# A nanobody against a DUF3846 domain-containing protein

The target was a DUF3846 domain-containing protein from Bacteroidales.

Target sequence: MATLIKADGTQTVVHPQAGIGKKFTLKEMQTFVDGYVQYIYLESGKIAVVNEEGRIIGLKPNARASLVTGYNLVGDVLICDNGELD

Starting nanobody, numbered sequentially like the target: EVQLVESGGGLVQAGDSLRLSCTASGRTSNILGMAWFRQAPGKEREFVSVIILSSGSTDYADSVRGRFSISADSAKNTVYLQMNSLKPEDTAVYYCAVKKRSTAFNFNPDYVMDHWGQGTQVTVSS

Folding the sequences together gives this model.
């Protein structure tokens, strides 16, 4: 199960286009974060997928994702299980 | 250790405003952000608001967005929750919480706050 935490303060459950239990493609992840992806490995064993260039291009700070992860994150953030990534 | 003390709760009428405060003391240098949660009787504790201290970035639960405002006084290690246009459904115990900065190799649970206050009661009568 994956959660998209948007910088505008909304969050939703999302699934790979291939279906529940499948993996997100690189293209899907890039669409979620609007750019090239960077993985942040979380303490729970989950992964936060973020825009690799988010600070350079000035994406909006994401207070909700930062609270959840303990990292100071920007842009839309996808929180997913390790098994959901390629 | 970090200790959190909430204050400002009370009994008010619907439509009133109330301002909560929370002061952190002890080892406060590693605090990433401070948040408010609330718990009504018989319900699960729910997120209310967060402020990230370094950036001033904030977020709110949808149920309070536009009515509540979080702010911080970093010199006093204090955060505030201004609650306007209060409704009976805002009745709850309000808890202050702290999230410390994570590292990639720390195995603490994700959505688990590092420290909690004892809570302050807010009661909104109709």
């Amino acid at each position: 199960m994956a959660t998209l935490i948007k910088a505008d303060g909304t969050q939703t459950v999302v699934h790979p286009q291939a279906g529940i239990g499948k993996k997100f493609t690189l293209k899907e992840m890039q669409t979620f974060v609007d750019g090239y992806v960077q993985y942040i490995y979380l303490e729970s064993g989950k992964i936060a997928v973020v825009n690799e260039e988010g600070r350079i291009i000035g994406l909006k700070p994401n207070a909700r994702a930062s609270l959840v992860t303990g990292y100071n994150l920007v842009g839309d953030v996808l929180i997913c299980d390790n098994g959901e990534l390629d | 250790e970090v200790q959190l003390v909430e204050s400002g709760g009370g009994l008010v009428q619907a439509g009133d405003s109330l301002r909560l405060s929370c002061t952190a003391s002890g080892r406060t240098s590693n605090i990433l952000g401070m948040a408010w949660f609330r718990q009504a009787p018989g319900k699960e504790r729910e997120f209310v608001s967060v402020i990230i201290l370094s950036s001033g970035s904030t977020d709110y639960a949808d149920s309070v967005r536009g009515r509540f405002s979080i702010s911080a006084d970093s010199a006093k290690n204090t955060v505030y929750l201004q609650m306007n246009s209060l409704k009976p459904e805002d009745t709850a115990v309000y808890y202050c919480a702290v999230k410390k900065r994570s590292t990639a190799f720390n195995f603490n649970p994700d959505y688990v706050m590092d420290h909690w206050g004892q809570g302050t009661q807010v009661t909104v009568s109709s």

All structures and binding outcomes here were predicted by computer rather than measured.

## CDR2 and the CDR3 loop

The first variant carried S57K in the binder's CDR2, and predicted binding went down sharply from the starting design. S57 had rested against target P61, whereas the lysine variant could not be placed reliably on the target. A long, positive side chain may have been a poor fit beside P61 and the target's own K60.

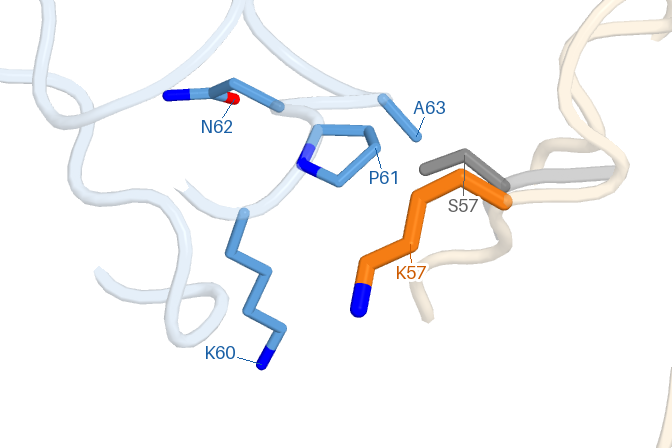
S57K near target K60, P61 and A63, with the old side chain gray, the new one orange and target residues blue. Here and below, any dashes link polar atoms that lie close in one sampled model; a bond that most other predictions lack is treated as absent in the text.

With N106S in CDR3, the modelled interaction gained strength over the starting design. N106 had grazed target E43, and the serine grazed V68 instead, which explained little. However, the whole binder shifted: its T103 formed a backbone hydrogen bond with target E43, its L32 moved from target S66 to N72, and its S55 reached P61. The smaller residue perhaps allowed this seating. N106S was carried forward.

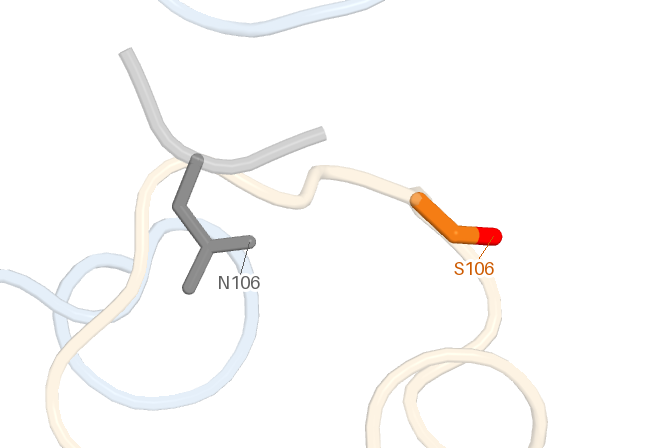
N106S, with the old binder laid onto the new pose and no target residue close enough to be drawn.

K99R, A104I and F107L, made together in CDR3, were predicted to make binding stronger. R99 kept the lysine's contact with target L67 and added a hydrogen bond to its backbone, a natural role for arginine's guanidinium group. I104, like the alanine, only brushed the target, while L107 kept target T3 but lost I79. No mutation could be credited alone, and all three were retained.

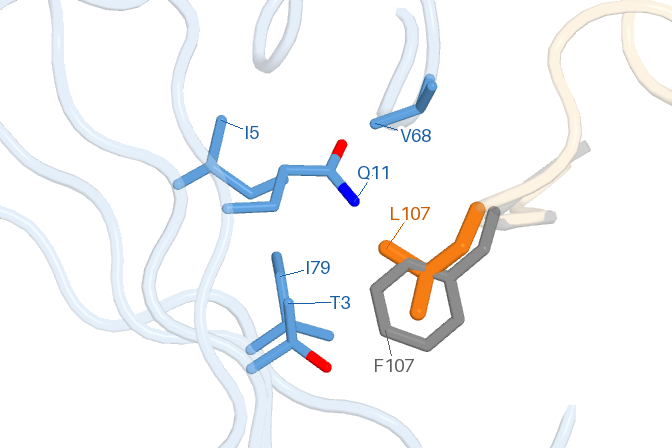
F107L beside target T3, I5, Q11, V68 and I79.

The next variant combined S55I, S57L and R99Y, which greatly weakened predicted binding relative to the best design so far. Both serines had lain against target P61 and the arginine had bonded to the backbone of L67, but the variant had no dependable docked position. Crowding at P61 or loss of the arginine could have been responsible. The mutations were discarded.

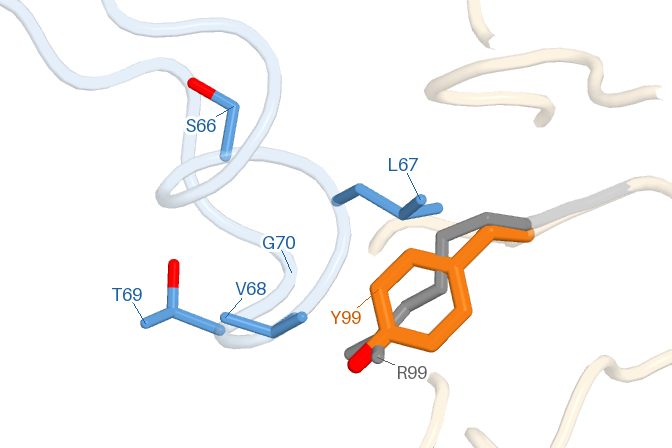
R99Y near target S66 through G70, with the variant laid onto the earlier design's pose.

T103S stabilized the modelled complex. The serine preserved the threonine's backbone hydrogen bond with target E43 and its contact with Y71, but gave up a side-chain hydrogen bond to E43. The contacts therefore did not explain the gain, although removing a methyl group may have eased a tight fit. This variant became the best design so far.

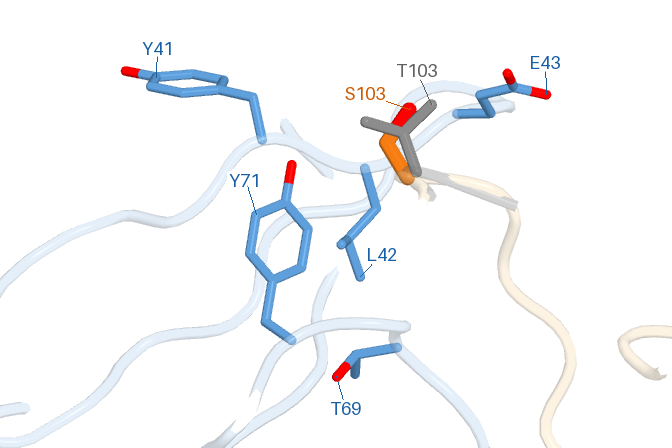
T103S among target Y41, L42, E43, T69 and Y71.

## Side chains facing target P61 and E43

For S57F, predicted binding went down. The phenylalanine still met target P61 and also reached K60, so more contact did not mean a better interface. Together with the lysine result, this suggested that position 57 suited a small residue, and the serine stayed.

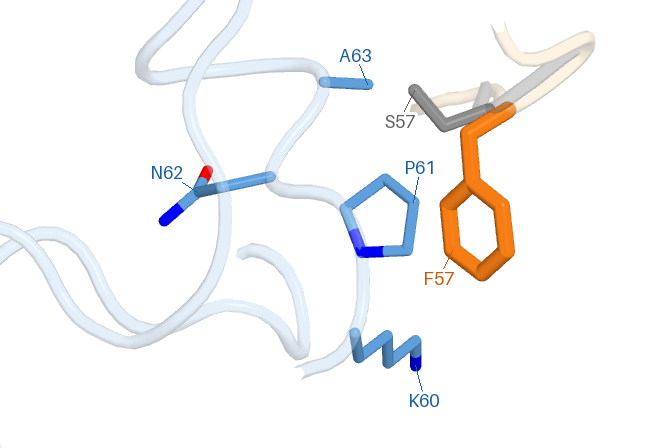
S57F beside target K60, P61, N62 and A63.

The S103F variant lost predicted strength against the best design so far. S103 had bonded to the backbone of target E43 and touched Y71, but the phenylalanine only skimmed E43. Although binder F105 picked up a hydrogen bond to E43, binder S102 lost its bond to target G70, and binder L32 left Y71. The ring was probably too bulky for this stretch of loop, and it was not kept.

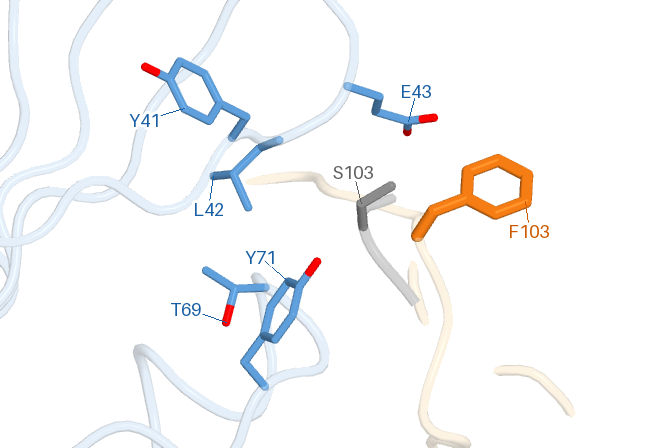
S103F among target Y41, L42, E43, T69 and Y71.

S103N, S106T and L107F together were predicted to make binding much weaker. Neither N103 nor T106 held a lasting contact, and F107 lay against target E43 rather than T3. The binder shifted, and its F105 came away from target L42 and K46. These mutations largely reversed earlier gains at the same positions, but their effects could not be separated. None was adopted.

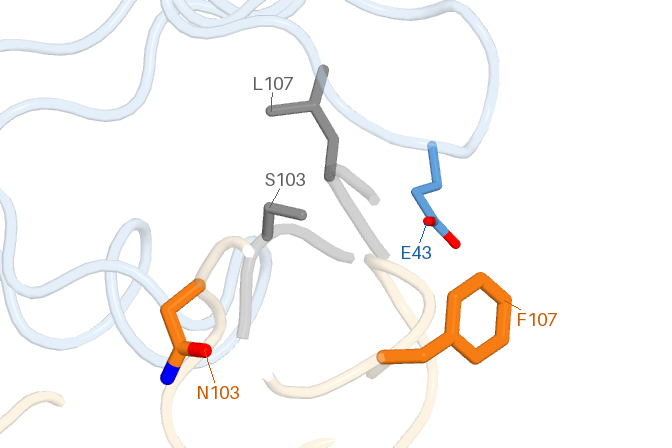
S103N and L107F near target E43, with the old binder laid onto the new pose.

## The target backbone from L67 to G70

R99L weakened predicted binding severely. In the best design so far, R99 touched target L67 and donated hydrogen bonds to the backbones of both L67 and T69. Leucine's side chain could form neither bond, and no trustworthy complex emerged. This single mutation suggested that position 99 needed a long hydrogen-bond donor rather than hydrophobic contact alone, and the arginine remained.

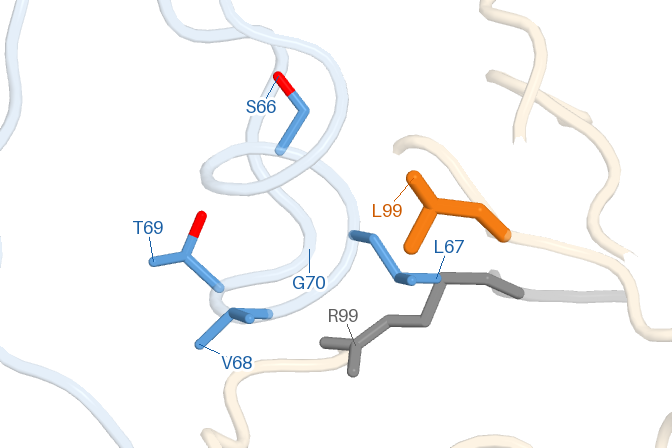
R99L beside target S66, L67, V68, T69 and G70.

The combination of R99W, S102L and S103A strongly destabilized the modelled complex. The original residues had made hydrogen bonds to the backbones of target L67, T69, G70 and E43, while the variant found no convincing placement. Losing the arginine might have sufficed, given R99L, but the other mutations could have contributed. All were dropped.

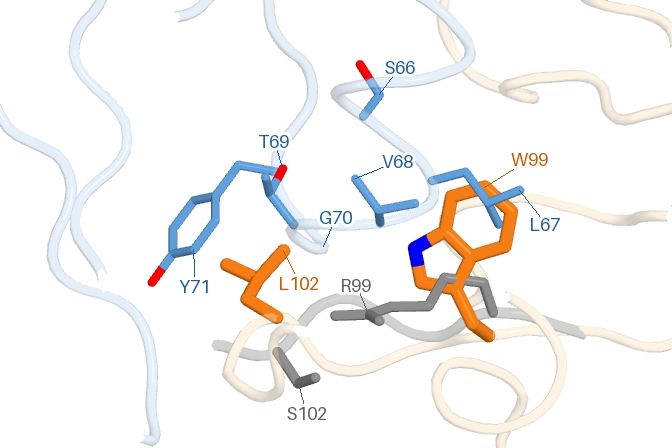
R99W and S102L near target S66 through Y71, with the variant laid onto the earlier design's pose.

## CDR1 and the middle of CDR3

With L32S in CDR1, predicted binding fell. The leucine had lain across target G70, Y71 and N72, where the short, polar serine made no persistent contact. The backbone hydrogen bonds of binder S102 and S103 disappeared too, despite a new one between binder S106 and target V68. L32 thus seemed to help hold the neighboring CDR3 in place, and it was retained.

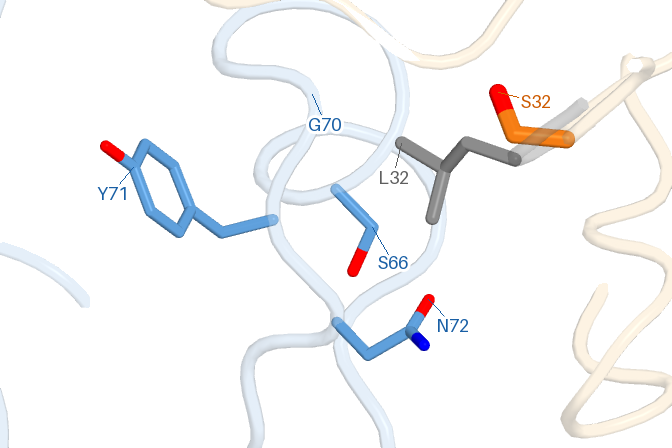
L32S beside target S66, G70, Y71 and N72.

The modelled interaction of the F105L variant was far weaker than that of the best design so far. The phenylalanine had nestled among target L42, K46, V68, T69 and I79, a largely hydrophobic patch with which leucine made no stable contact. The binder shifted, losing the hold of its S103 on target E43 and of its L107 on T3. Hydrophobicity alone was apparently insufficient without the ring's size and flat shape, so F105 stayed.

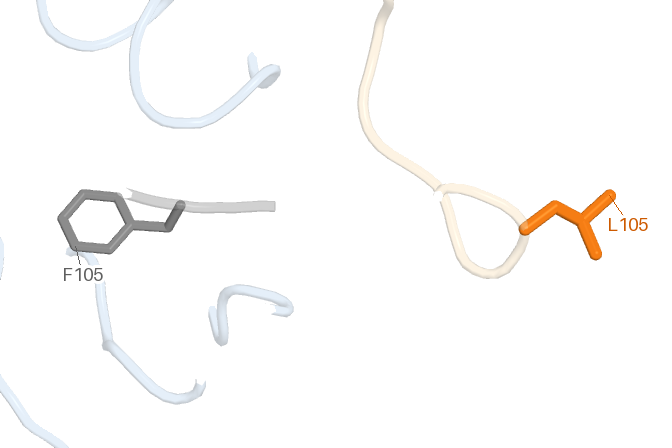
F105L, with the old binder laid onto the new pose and no target residue close enough to be drawn.

S103G, F105Y and S106D were jointly predicted to make binding much weaker. None of the new residues engaged the target consistently, so both the backbone bond to E43 and the ring's contacts were lost. Tyrosine would have brought a hydroxyl into a mostly nonpolar site, glycine could have loosened the loop, and aspartate added negative charge near target E43. Any of these might have mattered, and the variant was set aside.

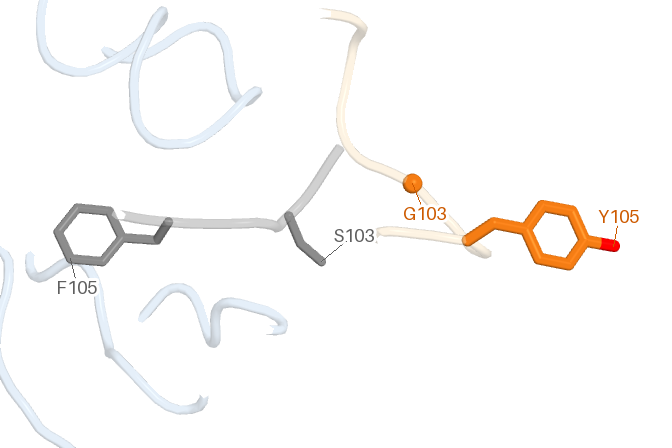
F105Y and S103G, with the old binder laid onto the new pose and no target residue close enough to be drawn.

I104M left predicted binding about as it was. Both side chains made only glancing contact with target E43, V68 and T69, and methionine also brushed G70. Position 104 appeared to be peripheral, and the isoleucine was kept.

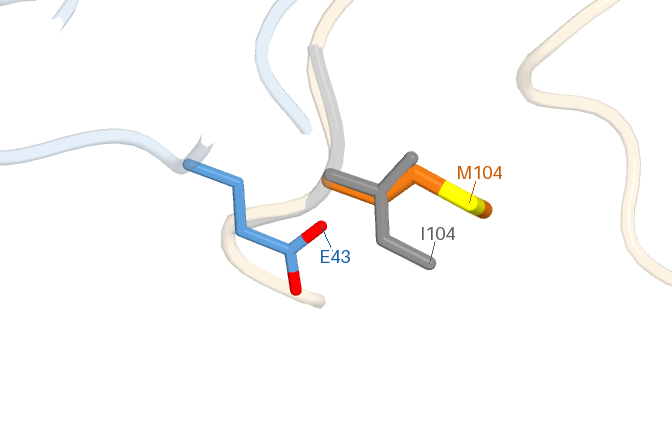
I104M near target E43.

## CDR1 and CDR2 around target N72 and R64

L32P destabilized the predicted complex. Like serine, proline failed to maintain the leucine's contacts with target G70, Y71 and N72, and binder S102 and S103 again lost their backbone hydrogen bonds. The similar results from such different residues pointed to the missing leucine side chain as the likely cause. The best design so far was unchanged.

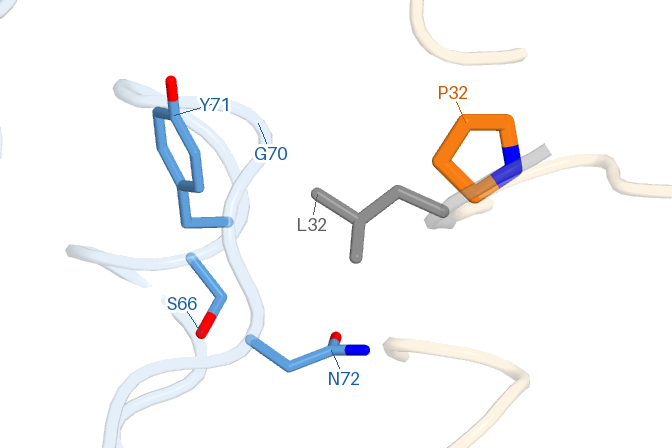
L32P beside target S66, G70, Y71 and N72.

With S54N, D59P and S102N together, predicted binding went down. N54 lost the serine's hydrogen bond to target N72, and P59 could not replace the aspartate's salt bridge with R64. Binder F47 also left R64. N102 preserved the backbone bond to target G70, so the CDR2 mutations were the likelier causes, though neither was tested alone. The variant was not carried forward.

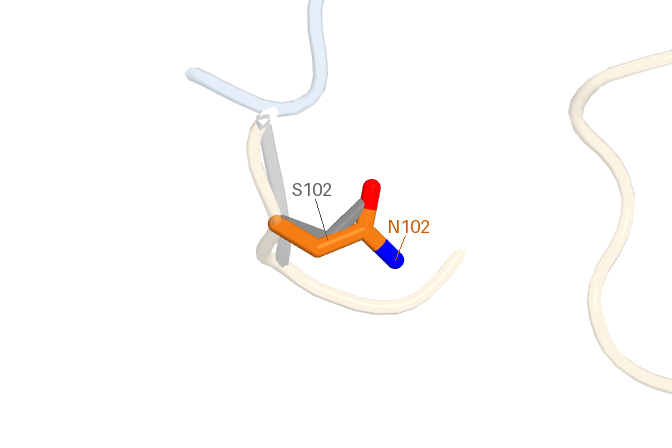
S102N, with no target residue close enough to be drawn.

## The interface as a whole

The best design overall carried K99R, T103S, A104I, N106S and F107L, all in CDR3. It was predicted to bind far better than the starting nanobody, through a confidently modelled interface.

Final sequence: EVQLVESGGGLVQAGDSLRLSCTASGRTSNILGMAWFRQAPGKEREFVSVIILSSGSTDYADSVRGRFSISADSAKNTVYLQMNSLKPEDTAVYYCAVRKRSSIFSLNPDYVMDHWGQGTQVTVSS

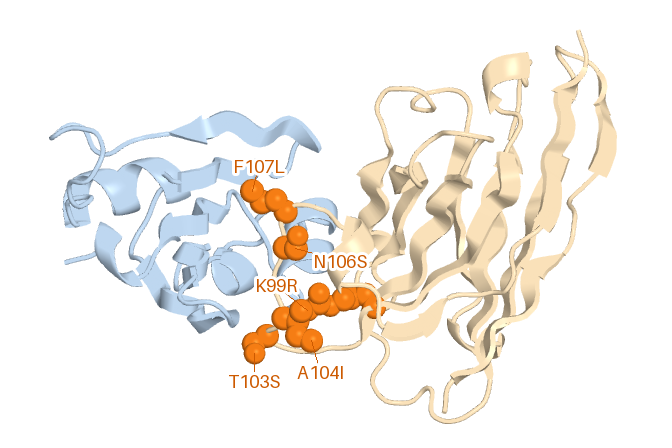
The final complex, with the target pale blue, the binder pale orange and side chains that differ from the start shown as orange spheres.

The predictions favored a binder that covered the target's helix around L67 and hydrogen-bonded to the nearby backbone. Binder F47, V50, P109 and M113 surrounded L67, although these positions were never varied. Single mutations most clearly supported three anchors on the binder: arginine at 99 for the backbones of target L67 and T69, phenylalanine at 105 for the patch around target L42, V68 and I79, and leucine at 32 for target G70 through N72.

Between these anchors, the predictions favored small residues, with serine at binder positions 57, 103 and 106, and intact backbone bonds from binder 102 and 103 to target G70 and E43. Less directly, they supported keeping binder D59 opposite target R64 and binder S54 beside target N72. Position 104 accepted either isoleucine or methionine. The changes to avoid were bulk at 57 or 103, positive charge at 57, a hydrophobic replacement for R99, and smaller side chains at 32 or 105.